Engineer: The target is a flavodoxin from Eubacteriales: MEEKSKIAIIYKSKYGTTKKYAGWIAIKLDADLYEISDITSGDLPDYDTIIFGSSLYAEKIRGINFITRNYEKIKNKNIIVFVVGLSENKNSTIDKVIESNFSEDFSNHVKLFYFRGALDYKNLGLLDKIMIKGLKKVLENKRLEELDEYNKFLLKNFYTMIDFTDKNSVIDIVEYVNNLCAKNE

The starting design is a 67-residue minibinder: MEFDEDYTPSEREVAREIARELKRLKVSDEDVDRVREVFRFLGGGEIMRRVERLFVEVLREVLEEAR

Structure prediction before any mutation:
Amino acid sequence: MEEKSKIAIIYKSKYGTTKKYAGWIAIKLDADLYEISDITSGDLPDYDTIIFGSSLYAEKIRGINFITRNYEKIKNKNIIVFVVGLSENKNSTIDKVIESNFSEDFSNHVKLFYFRGALDYKNLGLLDKIMIKGLKKVLENKRLEELDEYNKFLLKNFYTMIDFTDKNSVIDIVEYVNNLCAKNE
Amino acid sequence: MEFDEDYTPSEREVAREIARELKRLKVSDEDVDRVREVFRFLGGGEIMRRVERLFVEVLREVLEEAR
């Protein structure tokens, strides 16, 4: 029986969406799964493939320094990053995230995936809550004939979760990693 | 508070409420990008883009007053 390539998935997740994606990927890849506080850079040499997952705030990747500070230790490994963000425009988001978070050298060694997350009112920071409450008031003050069906949907759901997570979106990262492991045979 | 577009009285009242709330926070230029990110996540048509522009204008004015 041939030895399998070792895969670590390391995630940073405040509210659960990144953890959900990391878990789905870990099951499909049979990977070791760590929350970022549960692993140290000393554990990284044990793995052939390192997948780091986190959320975006604007275009900044939370906790990316764990990977970029350790680049010299891991540059000979497969390095994959996935980010969970709000934008529907995946390609322009990926370009901006690369520019904002990685040096040119590091960007040549990393593969980036983007997944859509959720907006969960109870877990939003104060800025986001102010904006959502303000938007709700603007829509409430419009006459009904000015609102489309999506505006009406938002009015009903502002204080709950608006969830665009998609379990099927992880298929692309899983196929990518499996192809990397096949090349080593 | 003056605005680039001709907003309704209701929209202007919400903008003033938001400005008061934002003055209690330590806002930064990064927060402007966050507001755009949230509105684009929510999506929607012209009403949503109009509200996004209004709230970005308010945030920028609050930032300028803090300098």

How does it sit?

Analyst: Every structure and binding effect here is computed, not measured. All three binder helices meet the target's largely helical Leu126–Lys142 stretch. Binder Val14, Ile18, Leu22, Val35, Phe39, Met48, Val51 and Phe55 cover its nonpolar face, while Glu11 and Glu17 pair with target Lys142 and Lys137. On helix 2, binder Phe41 reaches target Leu86, Ala118 and Leu119.

Engineer: What does p.Ile18Asp + p.Glu30Trp + p.Phe41Val do in round 1?

Analyst: The design is far less likely to bind, by the model. No reliable pose emerges. Binder Ile18 originally touches target Ile130, Glu30 target Tyr57, and Phe41 the target's Leu86 region. Lost nonpolar packing is plausible, but no mutation can be singled out.

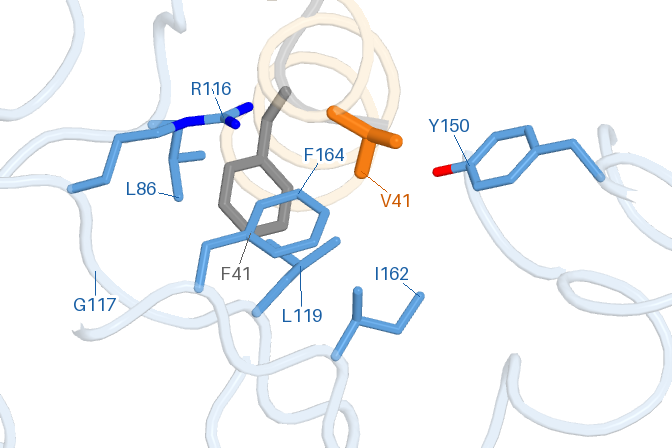
The p.Phe41Val variant is overlaid on the earlier pose near target Leu86, Leu119 and Phe164, with the old side chain gray, the new orange and target residues blue. Throughout, dashed lines are the polar contacts of just the one model drawn; the text follows the consensus of the predictions, so the two can differ.

Engineer: And p.Phe39Trp in round 2?

Analyst: The predicted effect is neutral. The larger ring keeps target Leu135 and adds Met131, while hydrogen bonds rearrange elsewhere. The start remains the parent sequence, on which mutations are made.

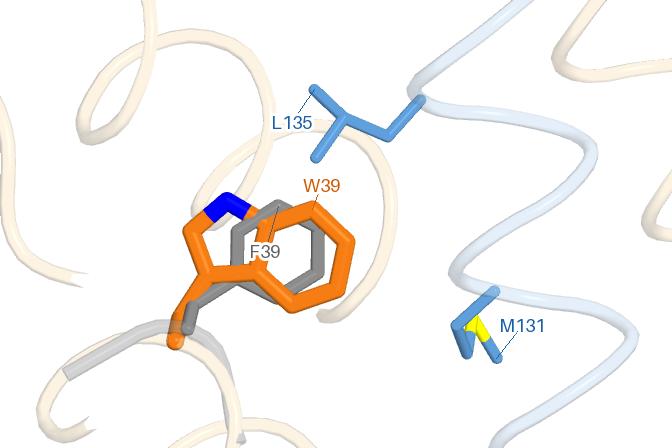
Target Met131 and Leu135 appear with p.Phe39Trp, the old binder overlaid on the new pose.

Engineer: Round 3 is p.Arg40Lys.

Analyst: The modelled interaction hardly changes. Arginine only grazes target Arg116, and lysine finds no lasting partner.

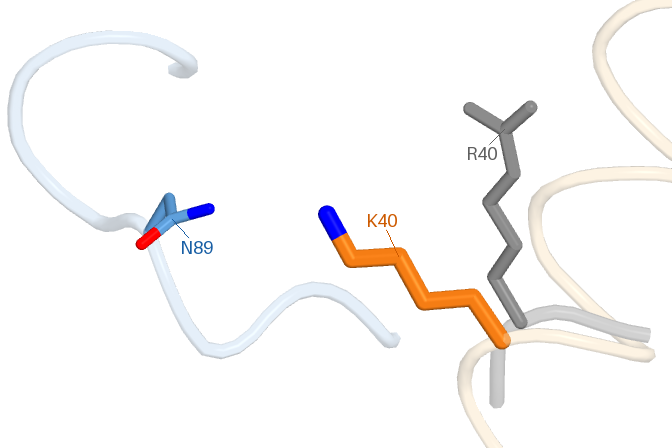
The p.Arg40Lys site is shown with target Asn89.

Engineer: What about p.Val38Tyr in round 4?

Analyst: Binding is about as likely, by the model. Tyrosine rests against target Leu119, Leu124, Asp128 and Ile132, a patch valine scarcely reaches. Contacts lost elsewhere may offset that.

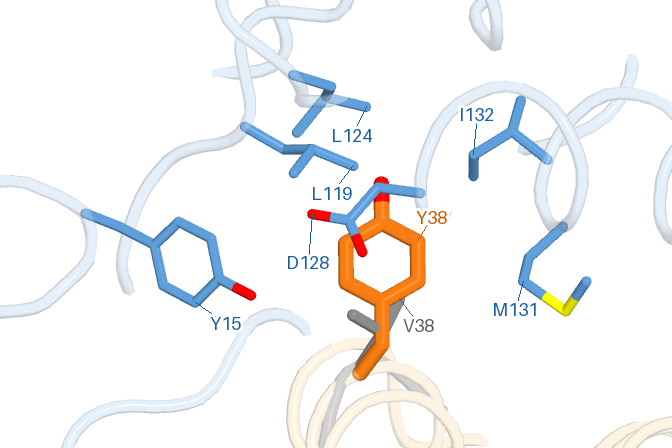
Target Leu119, Asp128 and Ile132 appear with p.Val38Tyr, the old binder overlaid on the new pose.

Engineer: And p.Arg24Lys in round 5?

Analyst: Predicted binding stays level. Neither side chain at this helix 1 position steadily touches the target.

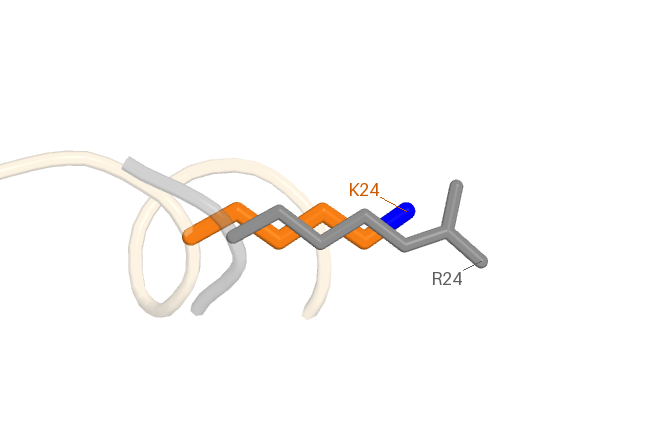
The p.Arg24Lys site has no target residue close enough to draw.

Engineer: Round 6 is p.Ile47Glu.

Analyst: It is predicted to stabilize the complex greatly. Isoleucine, on helix 3, only brushes the target around Leu139, whereas glutamate forms a salt bridge with target Lys142. Trading an underused nonpolar group for a complementary charge probably explains the gain. This becomes the parent sequence.

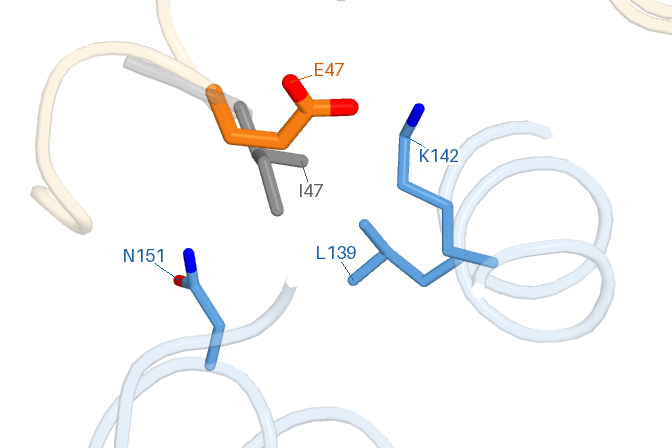
Target Leu139, Lys142 and Asn151 appear with p.Ile47Glu, the old binder overlaid on the new pose.

Engineer: What does p.Val51Ser do in round 7?

Analyst: The modelled interaction gets much weaker. Valine, on helix 3, nestles against target Leu135 and Val138. Small, polar serine hardly reaches them, the pose shifts, and binder Glu37 loses salt bridges to target Lys14 and Arg62. That rearrangement may be the main cost.

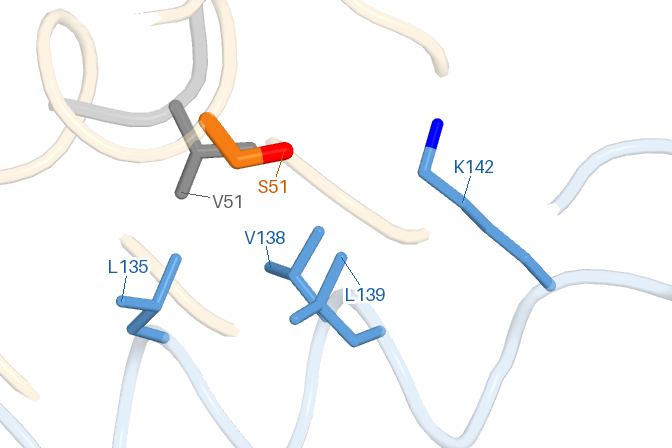
Target Leu135 and Val138 appear with p.Val51Ser, the old binder overlaid on the new pose.

Engineer: And p.Phe41Asp in round 8?

Analyst: The predicted effect is strongly negative. In this parent sequence, the ring lies among target Tyr15, Tyr57, Val84, Leu86 and Leu119, and its backbone hydrogen-bonds to that of Leu86. Aspartate keeps Tyr15 and pairs with target Lys14 and Arg62, apparently poor compensation for the lost hydrophobic packing.

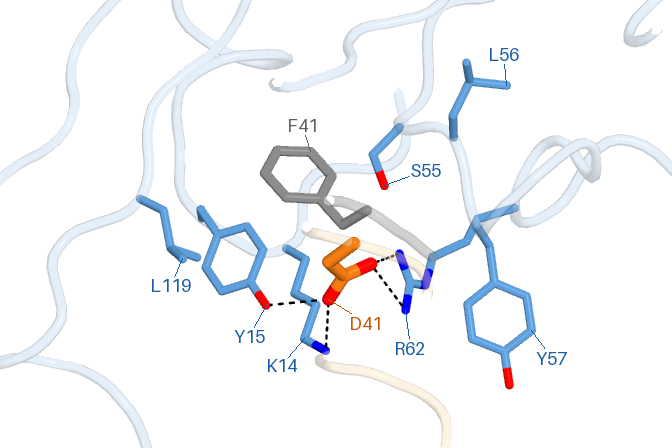
The p.Phe41Asp site is shown with target Lys14, Tyr15 and Arg62.

Engineer: Round 9 is p.Arg34Phe.

Analyst: It is predicted to destabilize the complex severely. Arginine, on helix 2, skims target Lys14 and Leu127, while phenylalanine presses against target Tyr57 and Asp128. The pose moves and binder Glu37 loses its Lys14 salt bridge, suggesting the rigid ring fits poorly.

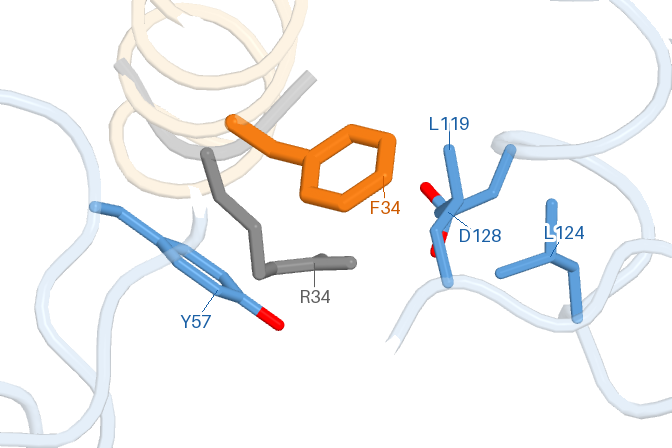
Target Tyr57 and Asp128 appear with p.Arg34Phe, the old binder overlaid on the new pose.

Engineer: What about p.Phe41Val alone in round 10?

Analyst: Binding is less likely, by the model. Of the ring's target partners, valine retains only Tyr15, and the backbone hydrogen bond disappears. It is nonpolar, but seemingly too short for this pocket.

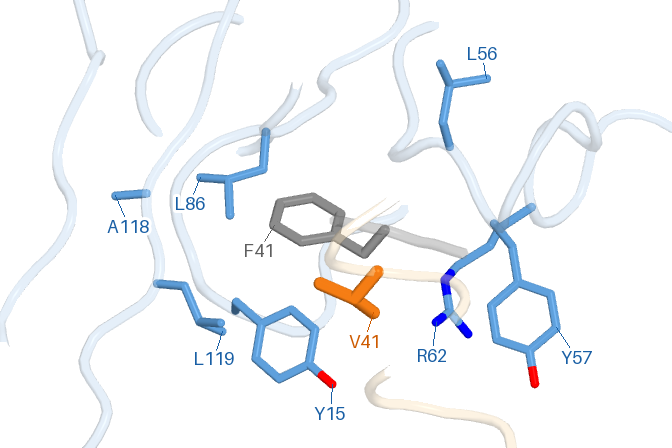
The p.Phe41Val site is shown with target Tyr15, Leu86 and Leu119.

Engineer: And p.Val38Leu in round 11?

Analyst: The modelled interaction holds steady. Leucine keeps target Asp128 and Ile132 and exchanges Leu119 for Met131, apparently an even trade.

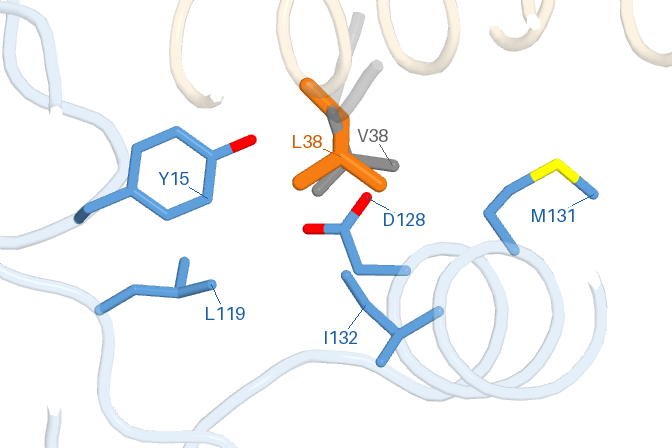
Target Leu119, Asp128, Met131 and Ile132 accompany p.Val38Leu.

Engineer: Round 12 is p.Arg34Ser + p.Val38Leu + p.Gly45Asp.

Analyst: The predicted effect is positive. Binder Ser34 replaces arginine's glancing contacts with a backbone hydrogen bond to target Lys14. Leucine now reaches target Tyr15 too. In a binder loop, where glycine has no steady partner, Asp45 hydrogen-bonds to target Asn151, despite the like charge of target Asp148 nearby. Leucine alone is neutral, so the other mutations or the combination presumably matter. All three join the parent sequence.

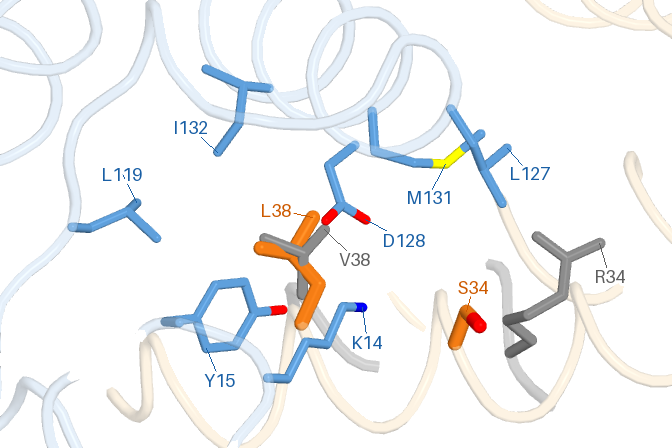
Target Lys14, Tyr15, Asp128 and Met131 accompany p.Arg34Ser + p.Val38Leu.

Engineer: What does p.Arg40Leu + p.Asp45Tyr + p.Met48Trp do in round 13?

Analyst: The modelled interaction gets weaker. Binder Arg40 now lies along target Leu56, Tyr57 and Ala58; leucine preserves that packing but loses a hydrogen bond to the Ala58 backbone. Tyrosine retains target Asn151, and tryptophan extends from target Leu135 to Tyr150, Asn151 and Leu154. Binder Glu11 also loses its salt bridge, and the individual costs cannot be separated.

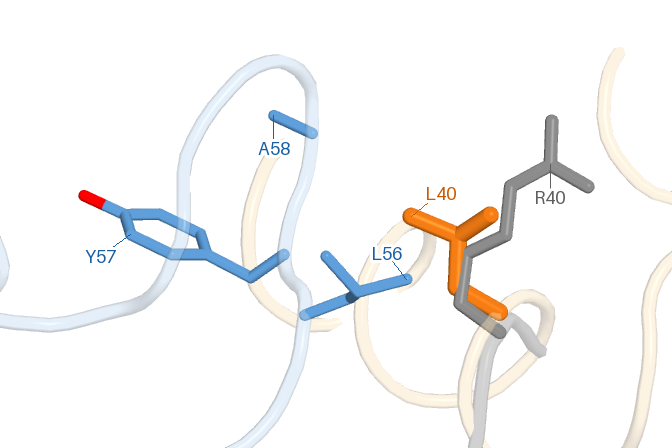
The p.Arg40Leu site is shown with target Leu56, Tyr57 and Ala58.

Engineer: And p.Asp29Glu in round 14?

Analyst: Predicted stability is essentially unchanged. Neither acid at this helix 2 position has a lasting target partner.

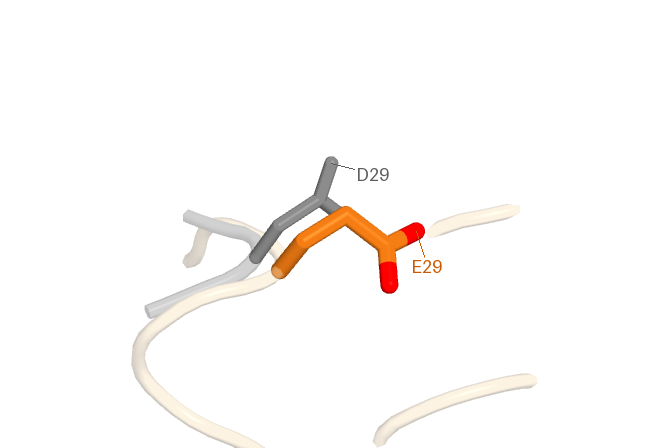
The p.Asp29Glu site has no target residue within drawing range.

Engineer: Round 15 is p.Glu11Asp + p.Ile18Leu + p.Arg40Trp.

Analyst: Binding is about equally likely, by the model. The shorter acid loses target Lys142, and leucine moves from target Ile130 and Gly134 to Met131. Tryptophan gives up arginine's hydrogen bond but adds packing against target Glu59. Gains and losses may cancel.

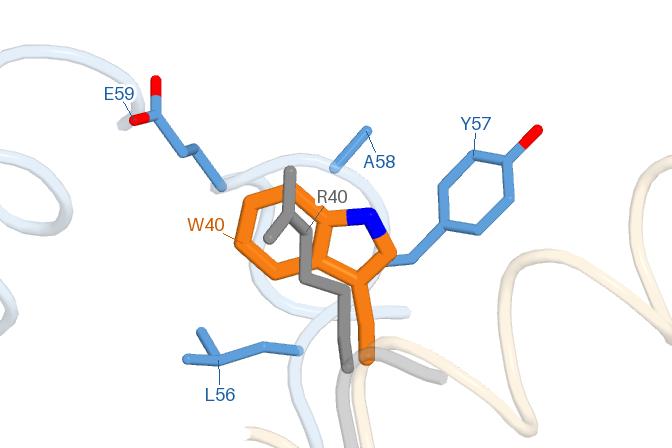
Target Leu56, Tyr57, Ala58 and Glu59 accompany p.Arg40Trp.

Engineer: What about p.Glu11Lys + p.Asp33Gln + p.Phe41Met in round 16?

Analyst: They are predicted to destabilize the complex greatly. The pose is too uncertain to assign new contacts. Lysine could repel target Lys142, glutamine could disturb aspartate's contacts with target Tyr57 and Arg62, and methionine may fill the ring's pocket poorly.

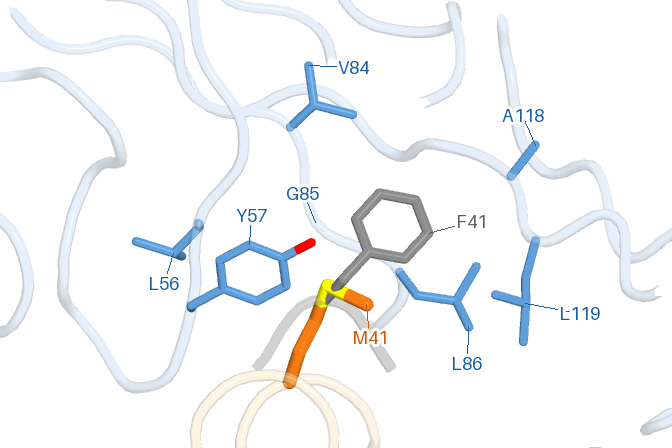
The p.Phe41Met site is shown with target Val84, Leu86 and Leu119.

Engineer: And p.Val51Ser on the current parent sequence in round 17?

Analyst: The predicted effect is neutral. Serine again loosens contact with target Leu135 and Val138, while binder Met48 gains target Leu154. The local contacts do not explain the contrast with round 7; perhaps the round 12 mutations steady the pose.

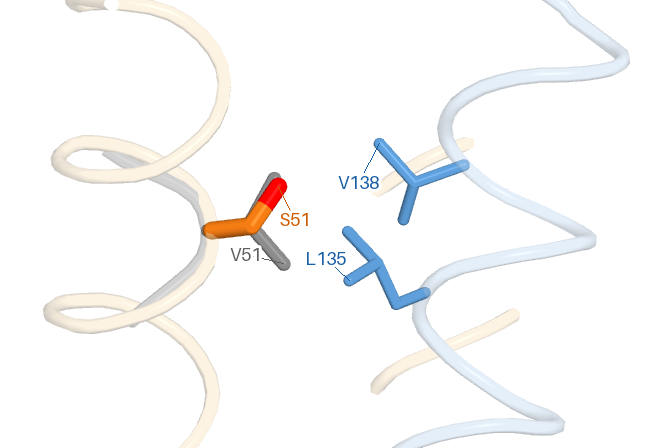
Target Leu135 and Val138 accompany p.Val51Ser.

Engineer: Which design is best overall?

Analyst: The round 12 design, carrying p.Arg34Ser + p.Val38Leu + p.Gly45Asp + p.Ile47Glu. By the model, it is far more likely to bind than the start, and its interface is confidently predicted. Its sequence is: MEFDEDYTPSEREVAREIARELKRLKVSDEDVDSVRELFRFLGGDEEMRRVERLFVEVLREVLEEAR

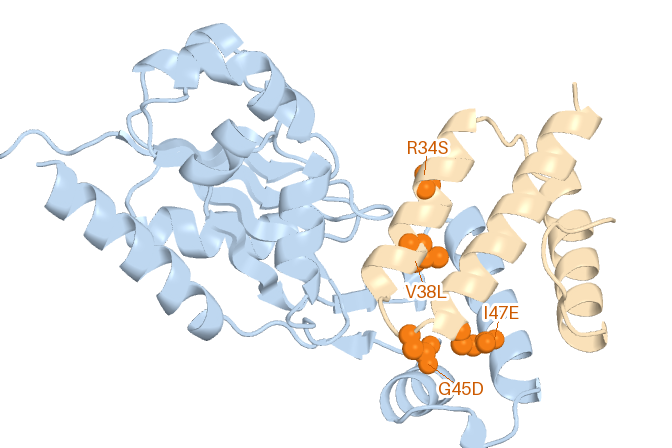
The final complex shows the target in pale blue and the binder in pale orange, with side chains that differ from the start as orange spheres.

Engineer: What does this target want from a binder?

Analyst: The predictions favor phenylalanine at binder position 41, filling the pocket of target Tyr15, Leu86 and Leu119, and glutamate at 47, facing target Lys142. They also favor binder Ser34, Leu38 and Asp45 as a set. Nonpolar binder residues at 14, 18, 22, 35, 39, 48, 51 and 55 cover the target helix from Ile130 to Val138, though several go untested.

Avoid small or charged replacements for binder Phe41, and phenylalanine at 34. Serine at 51 is risky, being tolerated in only one of two backgrounds. Conservative swaps away from the interface, or extra bulk alone at binder position 38 or 39, bring no predicted gain.